Editing a nanobody against a DUF1918 domain-containing protein

The target was a DUF1918 domain-containing protein from Actinomycetota.

Target sequence: MEIGTRVEVRNNFDHEWARGFEVIEVDMVSEEPAYRVKRTADGRPLPVWFTEDSIREERRGRGMWWV

Starting nanobody, numbered sequentially along the chain: QVQLQESGGGLVQAGGSLRLSCAVSGIAVIGSDMYWYRQAPGKQRELVAIILPGGLIFYADSAKGRFTISRDNTKNTVYLQMDNLKPEDTAVYYCNAYGAKIDYWGQGTQVTVSS

Computed backbone of the complex, before any changes:
Amino acid sequence: MEIGTRVEVRNNFDHEWARGFEVIEVDMVSEEPAYRVKRTADGRPLPVWFTEDSIREERRGRGMWWV
Amino acid sequence: QVQLQESGGGLVQAGGSLRLSCAVSGIAVIGSDMYWYRQAPGKQRELVAIILPGGLIFYADSAKGRFTISRDNTKNTVYLQMDNLKPEDTAVYYCNAYGAKIDYWGQGTQVTVSS
């Protein structure tokens, strides 16, 4: 995933996915990629790094690509 | 006027439990980003837990499985339940609220875990 990707993140309490975030930073120095995100509604960056098992691309509506 | 007041810290033996409270006035906790941070002497302040208005809860790796963040909207208070405490949890714990692009901080409460 690259910067600007719309994503869902999984909280580590009940493992439910939350929508409305966007990747703002990718760290690939370590063994696995880690991601920082911002809330799209107000641009607030979250002070956490998400591993790949806690972040996924937000599902895009199929009709948005077809007119 | 927004004010945050932490309480519930103290001295506890390893394996013990404490419940921290953050009493908030001047802003509603339900509509705010609420955070717990901690800072040990000589170390940088680190995130412990987050609870967001939409109900997203996130824990730092050091807290996951042992600490629980919660809120009581009728008391306008955020809690941190800390179980199975370890000496490395010794720190000043701070409550932080974010609303309308402003961060508000409490004074902190000392938690000391003896071995």
């Amino acid at each position: 995933m690259e910067i600007g990707t719309r994503v869902e993140v999984r909280n580590n309490f009940d493992h439910e996915w939350a929508r409305g975030f966007e990747v703002i930073e990718v760290d690939m120095v370590s063994e696995e990629p880690a991601y920082r995100v911002k809330r799209t509604a107000d641009g607030r960056p979250l002070p956490v790094w998400f591993t790949e098992d806690s972040i996924r691309e937000e599902r895009r509506g199929r009709g948005m690509w077809w007119v | 006027q927004v004010q945050l007041q932490e309480s519930g810290g103290g001295l506890v033996q390893a394996g013990g439990s404490l419940r921290l409270s953050c009493a908030v006035s001047g802003i509603a906790v339900i509509g705010s980003d609420m955070y717990w941070y901690r800072q040990a002497p000589g170390k940088q302040r680190e995130l412990v837990a987050i609870i967001l208005p939409g109900g997203l809860i996130f824990y730092a790796d050091s807290a996951k499985g042992r600490f629980t963040i919660s809120r009581d909207n009728t008391k306008n208070t955020v809690y941190l339940q800390m179980d199975n405490l370890k000496p490395e949890d010794t720190a000043v714990y701070y409550c932080n609220a974010y609303g309308a692009k402003i961060d508000y901080w409490g004074q902190g409460t000392q938690v000391t875990v003896s071995s």

All structures and changes in binding were computed, not measured.

The first variant was Asp33Asn + Phe58Tyr. The binder's Asp33, in CDR1, formed a salt bridge with target Arg39, while Phe58, in CDR2, rested against target Val48 and Phe50. Following these edits, the target was predicted to be bound far worse than by the starting design, which remained the running best. The variant could not be placed reliably on the target. Asparagine lacks the charge for a salt bridge, and tyrosine brings a hydroxyl toward a hydrophobic patch, so either could have been responsible.

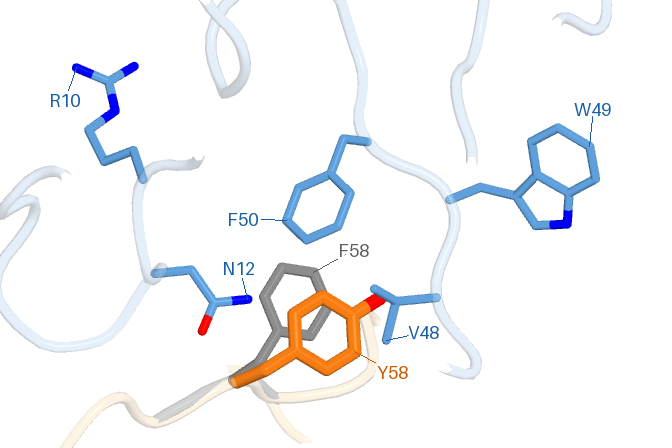
Phe58Tyr laid onto the earlier design's pose near target Asn12, Val48 and Phe50, with the old side chain gray, the new one orange and target residues blue. In every panel, a dashed line is a polar contact in that particular model; the text follows the consensus of the predictions, so the two can differ.

Next came Ile50Val + Tyr59Asn, both in CDR2. Ile50 lay against target Pro47; Tyr59 touched target Phe13 and made a backbone hydrogen bond to target Asn12. The pair improved predicted binding and became the running best. Val50 only grazed target Val48, and Asn59 kept the bond to Asn12 without the Phe13 contact. Elsewhere, binder Leu47 gained contact with target Val48, Leu56 reached target Phe21, and Ile57 formed a backbone-to-backbone hydrogen bond with Asn12. Smaller side chains may have let CDR2 settle closer, though neither edit was tested alone.

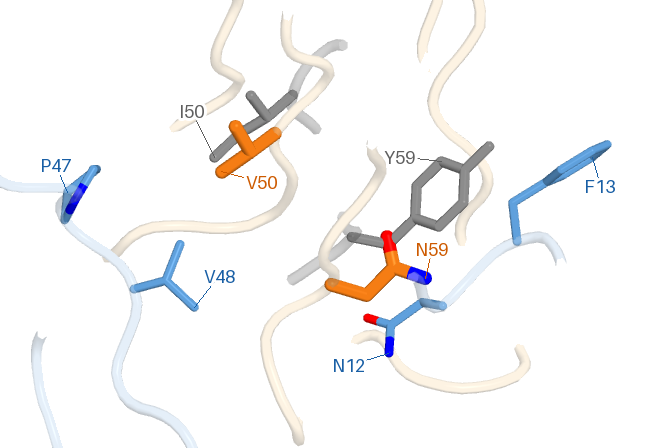
Tyr59Asn and Ile50Val with target Asn12, Phe13, Pro47 and Val48.

In Tyr35Phe + Tyr98Glu, both edited residues faced target Arg44. Tyr35, in CDR1, hydrogen-bonded to it and also touched target Pro47, while Tyr98, in CDR3, lay against it. Basically, the edits pushed predicted binding sharply downward, and the variant was dropped. No dependable complex emerged. Phenylalanine lacks the hydroxyl that presumably made the hydrogen bond, and glutamate, although opposite in charge to arginine, offers no broad face for it to lie on. Either loss could have mattered.

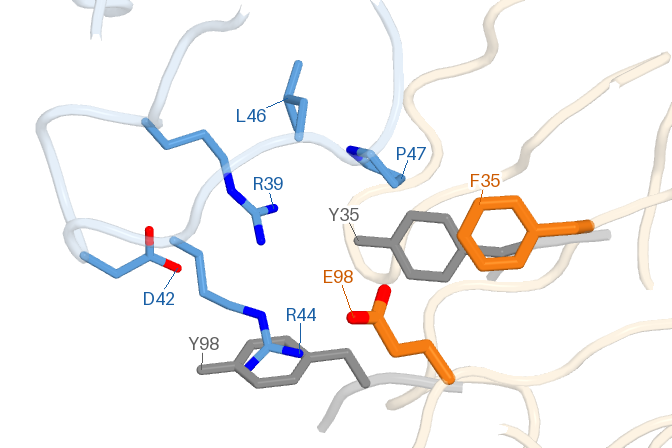
Tyr35Phe and Tyr98Glu near target Arg39, Asp42, Arg44 and Pro47.

Leu56Val + Asn59Trp altered CDR2, where Leu56 nestled against target Asn11, Ala18 and Phe21, and Asn59 held its backbone hydrogen bond to target Asn12. The computed verdict was greatly reduced binding, so the running best stood. The binder's position was left uncertain. Valine may have been too short to fill the space leucine occupied, or tryptophan too bulky for the close approach to Asn12.

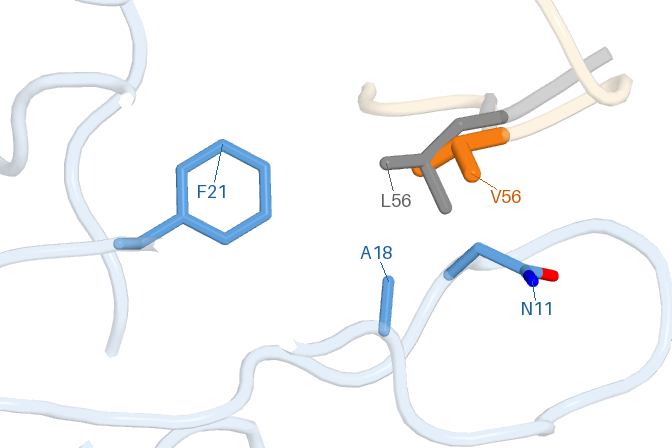
Leu56Val beside target Asn11, Ala18 and Phe21.

Tyr98Gln was a single edit to the CDR3 tyrosine that lay along target Arg44. Following it, the target was expected to be bound far worse than by the running best, and the edit was discarded. The model found no convincing arrangement of the two proteins. With nothing else changed, this showed that position 98 mattered. An aromatic ring can support the flat, positively charged end of an arginine, and the smaller, polar glutamine was probably a poor replacement for that surface.

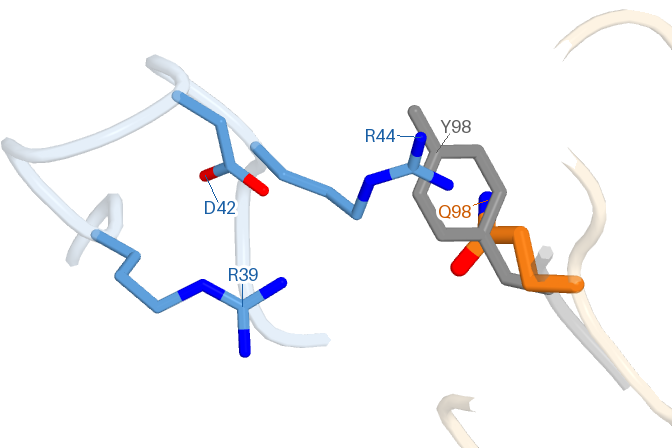
Tyr98Gln near target Arg39, Asp42 and Arg44.

Phe58Leu changed a CDR2 ring that, in the running best, touched target Val9, Val48 and Phe50. The edit improved modelled binding and was carried forward. Leu58 kept Val48 and Phe50 but no longer reached Val9. A salt bridge from binder Asp33 to target Arg44 also disappeared, as did a backbone hydrogen bond from binder Ile57 to target Asn11. These losses did not explain the gain. Possibly a smaller side chain that was still hydrophobic fitted this patch more comfortably.

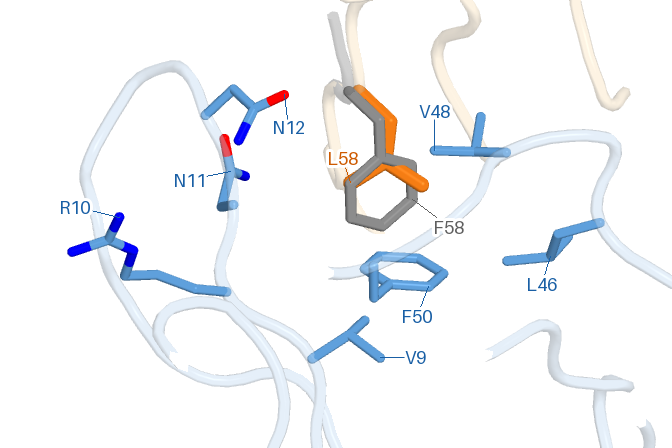
Phe58Leu among target Val9, Asn12, Leu46, Val48 and Phe50.

The next variant was Val50Phe + Tyr98His. Binder Val50 just brushed target Val48, and Tyr98 still supported target Arg44. In essence, the pair drove predicted binding steeply downward and was not kept. No trustworthy binding geometry was found. Phenylalanine might have crowded the target loop around Pro47 and Val48, while histidine offers a smaller, more polar ring than tyrosine. Given the glutamine result, the change at 98 could have been sufficient.

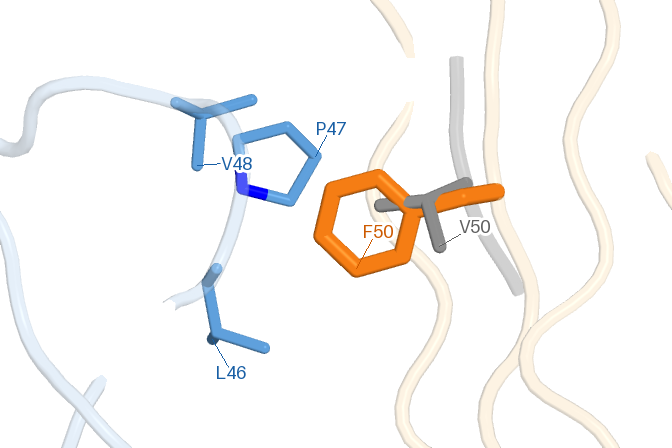
Val50Phe near target Leu46, Pro47 and Val48.

Asp33Phe + Leu52Pro replaced the binder's salt-bridge partner for target Arg39 and a CDR2 leucine that touched target Leu46. The verdict from the prediction was much reduced binding, leaving the running best unchanged. The binder sat differently on the target, with Phe33 against Leu46, Pro47 and Val48, and Pro52 against Val48. The new hydrophobic contacts apparently did not make up for what was lost, whether that was the charge pairing, the CDR2 shape that proline can disturb, or both.

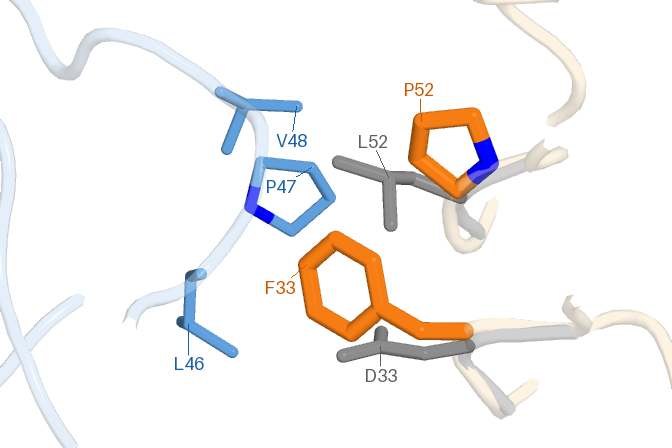
Asp33Phe and Leu52Pro with target Leu46, Pro47 and Val48, the old binder laid onto the new pose.

Gly31Asn + Val50Ile combined an edit at a CDR1 glycine that had no consistent target contact with a return to the original residue at 50, where valine only skimmed target Val48. Following these edits, the target was predicted to be bound better than by the running best, and the variant took its place. Ile50 again met target Pro47, while Asn31 found no lasting partner. Binder Leu52 lost its contact with target Leu46, and Leu58 its contact with Val48. Isoleucine's extra carbon offered a plausible explanation, but an indirect effect of Asn31 on CDR1 could not be excluded.

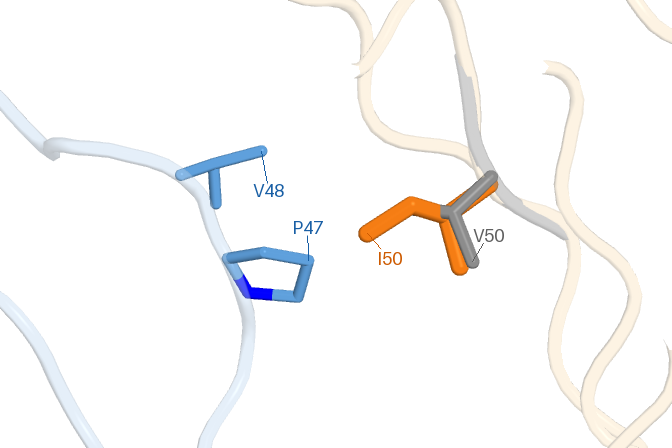
Val50Ile beside target Pro47 and Val48.

Ala28Ile enlarged a CDR1 residue that made no regular contact with the target. It had essentially no effect on predicted binding and was not adopted. Ile28 also stayed clear of the target, although binder Leu52 regained its contact with target Leu46. The added hydrophobic bulk presumably had nothing on the target to bury itself against.

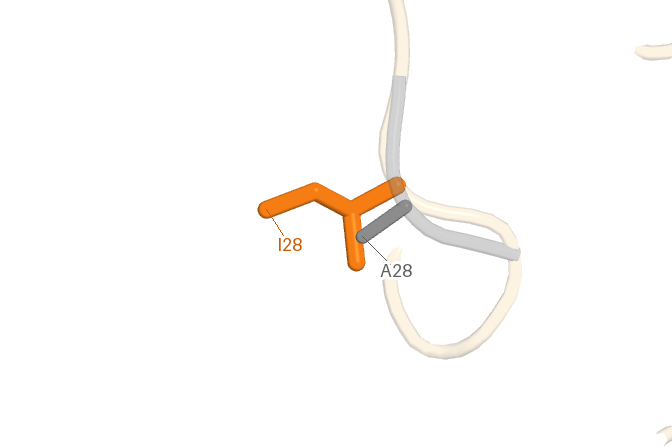
Ala28Ile, with no target residue close enough to be drawn.

Asp33Gln + Ile57Asn followed. Binder Asp33 was paired with target Arg39, and Ile57, in CDR2, touched target Phe13 while its backbone bonded to that of target Asn12. Basically, these edits sent computed binding far downward, and the running best was retained. The variant had no well-defined position on the target. Asparagine could in principle keep the backbone bond, but would be a poorer partner for the Phe13 ring. Glutamine, like the other replacements for Asp33, removed the negative charge, which pointed to the salt bridge without isolating it.

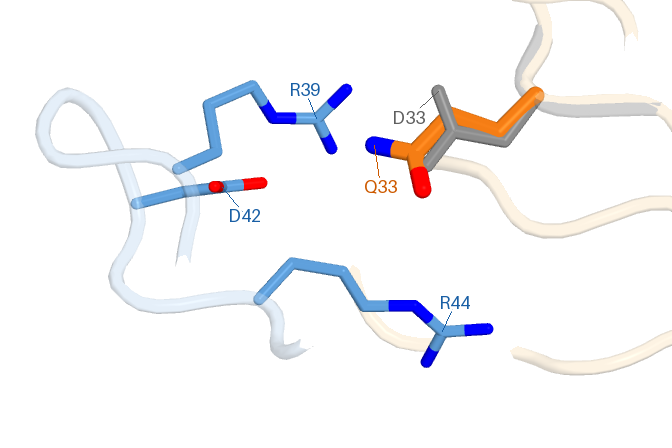
Asp33Gln laid onto the earlier design's pose near target Arg39, Asp42 and Arg44.

Tyr98Arg changed only the binder tyrosine resting on target Arg44. The verdict on it was reduced predicted binding, and it was set aside. Arg98 still lay against Arg44, but brought one positive charge close to another. Arg44 also lost its hydrogen bond from binder Tyr35 and its salt bridge with binder Asp103. The long, flat-ended side chain seemed to preserve some of the packing, perhaps explaining a milder drop than with glutamine, while repulsion likely disturbed the surrounding polar contacts.

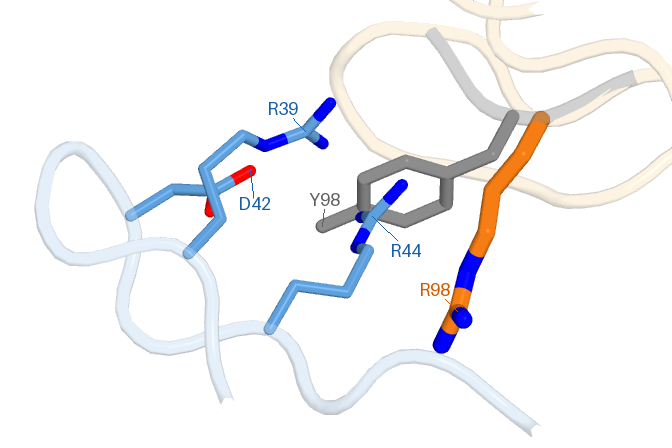
Tyr98Arg with target Arg39, Asp42 and Arg44.

Ala28Ile + Lys101Leu involved a CDR1 and a CDR3 position, neither in sustained contact with the target. Following the pair, the target was expected to be bound about as well as by the running best, which stayed in place. Neither new side chain engaged the target, and binder Leu52 again picked up target Leu46. The lysine's charge appeared to contribute little.

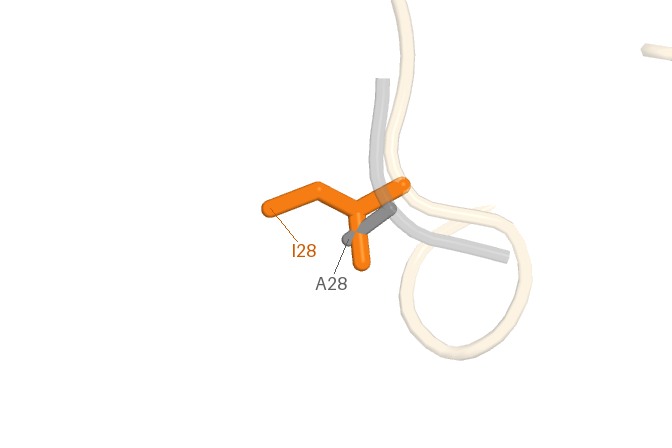
Ala28Ile, shown without target residues because none is near enough.

In Leu56Pro + Tyr98Ala, the binder gave up the leucine that by now touched target Val9, Asn11, Ala18 and Phe21, along with the tyrosine against target Arg44. The edits greatly weakened predicted binding and were abandoned. The complex could not be modelled with any confidence. Proline would shorten the reach of position 56 and constrain the CDR2 backbone, and alanine would leave almost nothing to support Arg44. Their separate shares were unknown.

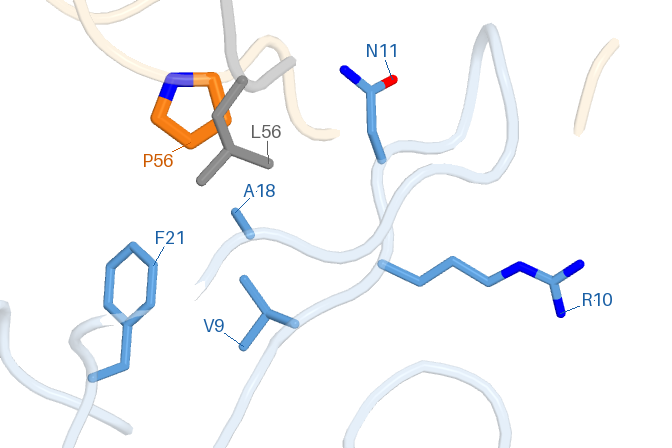
Leu56Pro near target Val9, Asn11, Ala18 and Phe21.

Ala28Ile + Gly99Leu changed a CDR1 alanine and the CDR3 glycine next to binder Tyr98, neither of which touched the target consistently. Put simply, the pair pushed modelled binding upward, and it became the running best. Neither Ile28 nor Leu99 made a stable target contact, so the contacts did not account for the gain. Since Ala28Ile alone had been neutral in the same background, Gly99Leu was implicated, by itself or together with Ile28. Replacing a flexible glycine may have steadied the loop carrying Tyr98 and Asp103.

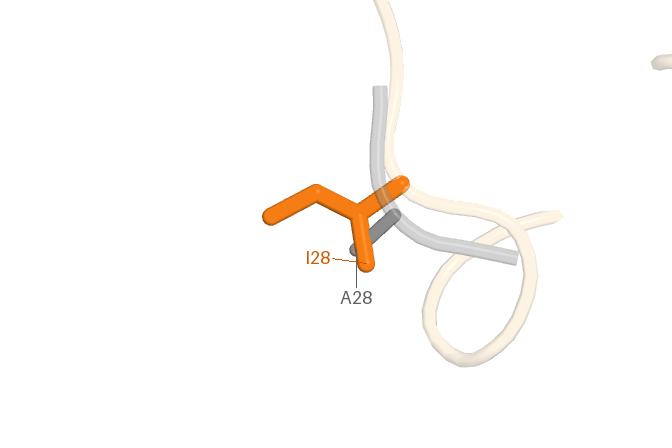
Ala28Ile, which has no target residue close enough to show.

Tyr98Met + Asp103Ala edited both CDR3 partners of target Arg44, the tyrosine lying against it and the aspartate forming a salt bridge with it. The computed verdict was severely reduced binding, and the running best held. Met98 still touched Arg44, but Ala103 made no persistent target contact. Binder Asp33 gained a salt bridge to Arg44, and binder Thr68 met target Phe13. These additions apparently could not offset losing the ring and the acidic group together.

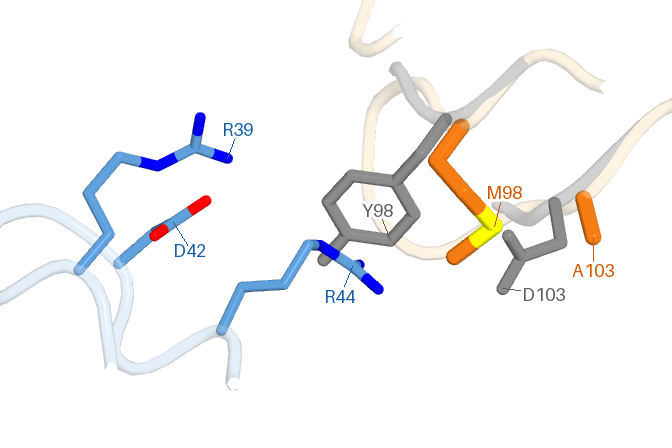
Tyr98Met and Asp103Ala near target Arg39, Asp42 and Arg44.

Leu52Ile + Leu56Met made conservative swaps in CDR2. Leu52 had only glancing contact with target Phe21, Arg39 and Leu46, whereas Leu56 sat against target Val9, Asn11, Ala18 and Phe21. Following these edits, the target was predicted to be bound far worse than by the running best, and they were not kept. No reliable placement was obtained. Both positions stayed hydrophobic, so shape was the likelier problem: isoleucine branches closer to the backbone, and methionine is longer and more flexible than leucine.

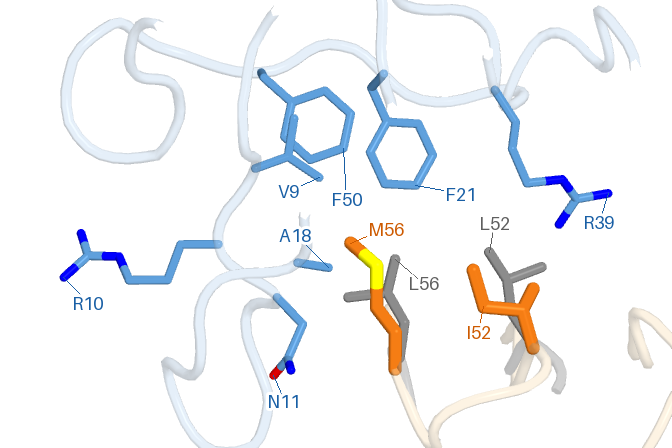
Leu56Met and Leu52Ile with target Val9, Asn11, Ala18, Phe21 and Arg39.

The best design overall carried Ala28Ile + Gly31Asn + Phe58Leu + Tyr59Asn + Gly99Leu, with position 50 back at isoleucine. It was predicted to bind far better than the starting nanobody, and its interface was modelled with confidence.

Final sequence: QVQLQESGGGLVQAGGSLRLSCAVSGIIVINSDMYWYRQAPGKQRELVAIILPGGLILNADSAKGRFTISRDNTKNTVYLQMDNLKPEDTAVYYCNAYLAKIDYWGQGTQVTVSS

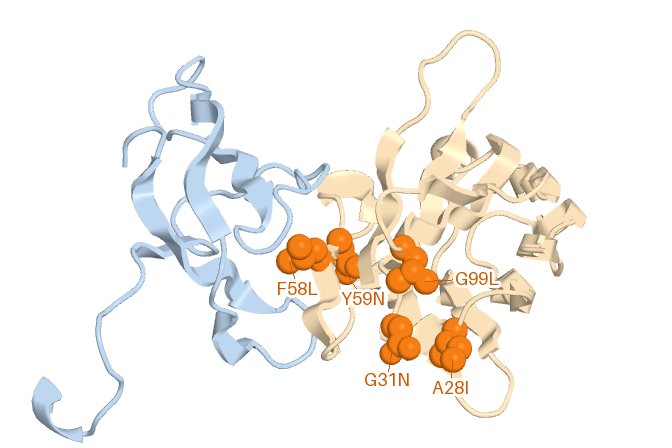
The whole final complex, with the target pale blue, the binder pale orange and the side chains that differ from the start as orange spheres.

For this target, the predictions favored a binder that met the arginines with acidic and aromatic side chains: Asp33 for target Arg39, and Tyr35, Tyr98 and Asp103 around target Arg44. The evidence was firmest for Tyr98, since every variant replacing it fared worse, including those with no other edit.

They also favored well-fitted aliphatic side chains on the hydrophobic surfaces: binder Leu47 and Ile50 at target Pro47, Leu56 among target Val9, Asn11, Ala18 and Phe21, Ile57 at target Phe13, and leucine over phenylalanine at 58, against target Phe50. Backbone hydrogen bonds tied binder Gly55 to target Asn11, and Ile57 and the compact Asn59 to target Asn12. Away from direct contact, leucine appeared preferable to glycine at 99, while hydrophobic edits at 28 and 101 offered no clear benefit without it.

The predictions argued against a positive charge or a small side chain at 98. Less certainly, because the edits came in pairs, they also disfavored removing the charge at 33 or 103, losing the hydroxyl at 35, placing large rings at 50 or 59, making 57 polar, and reshaping the leucines at 52 and 56.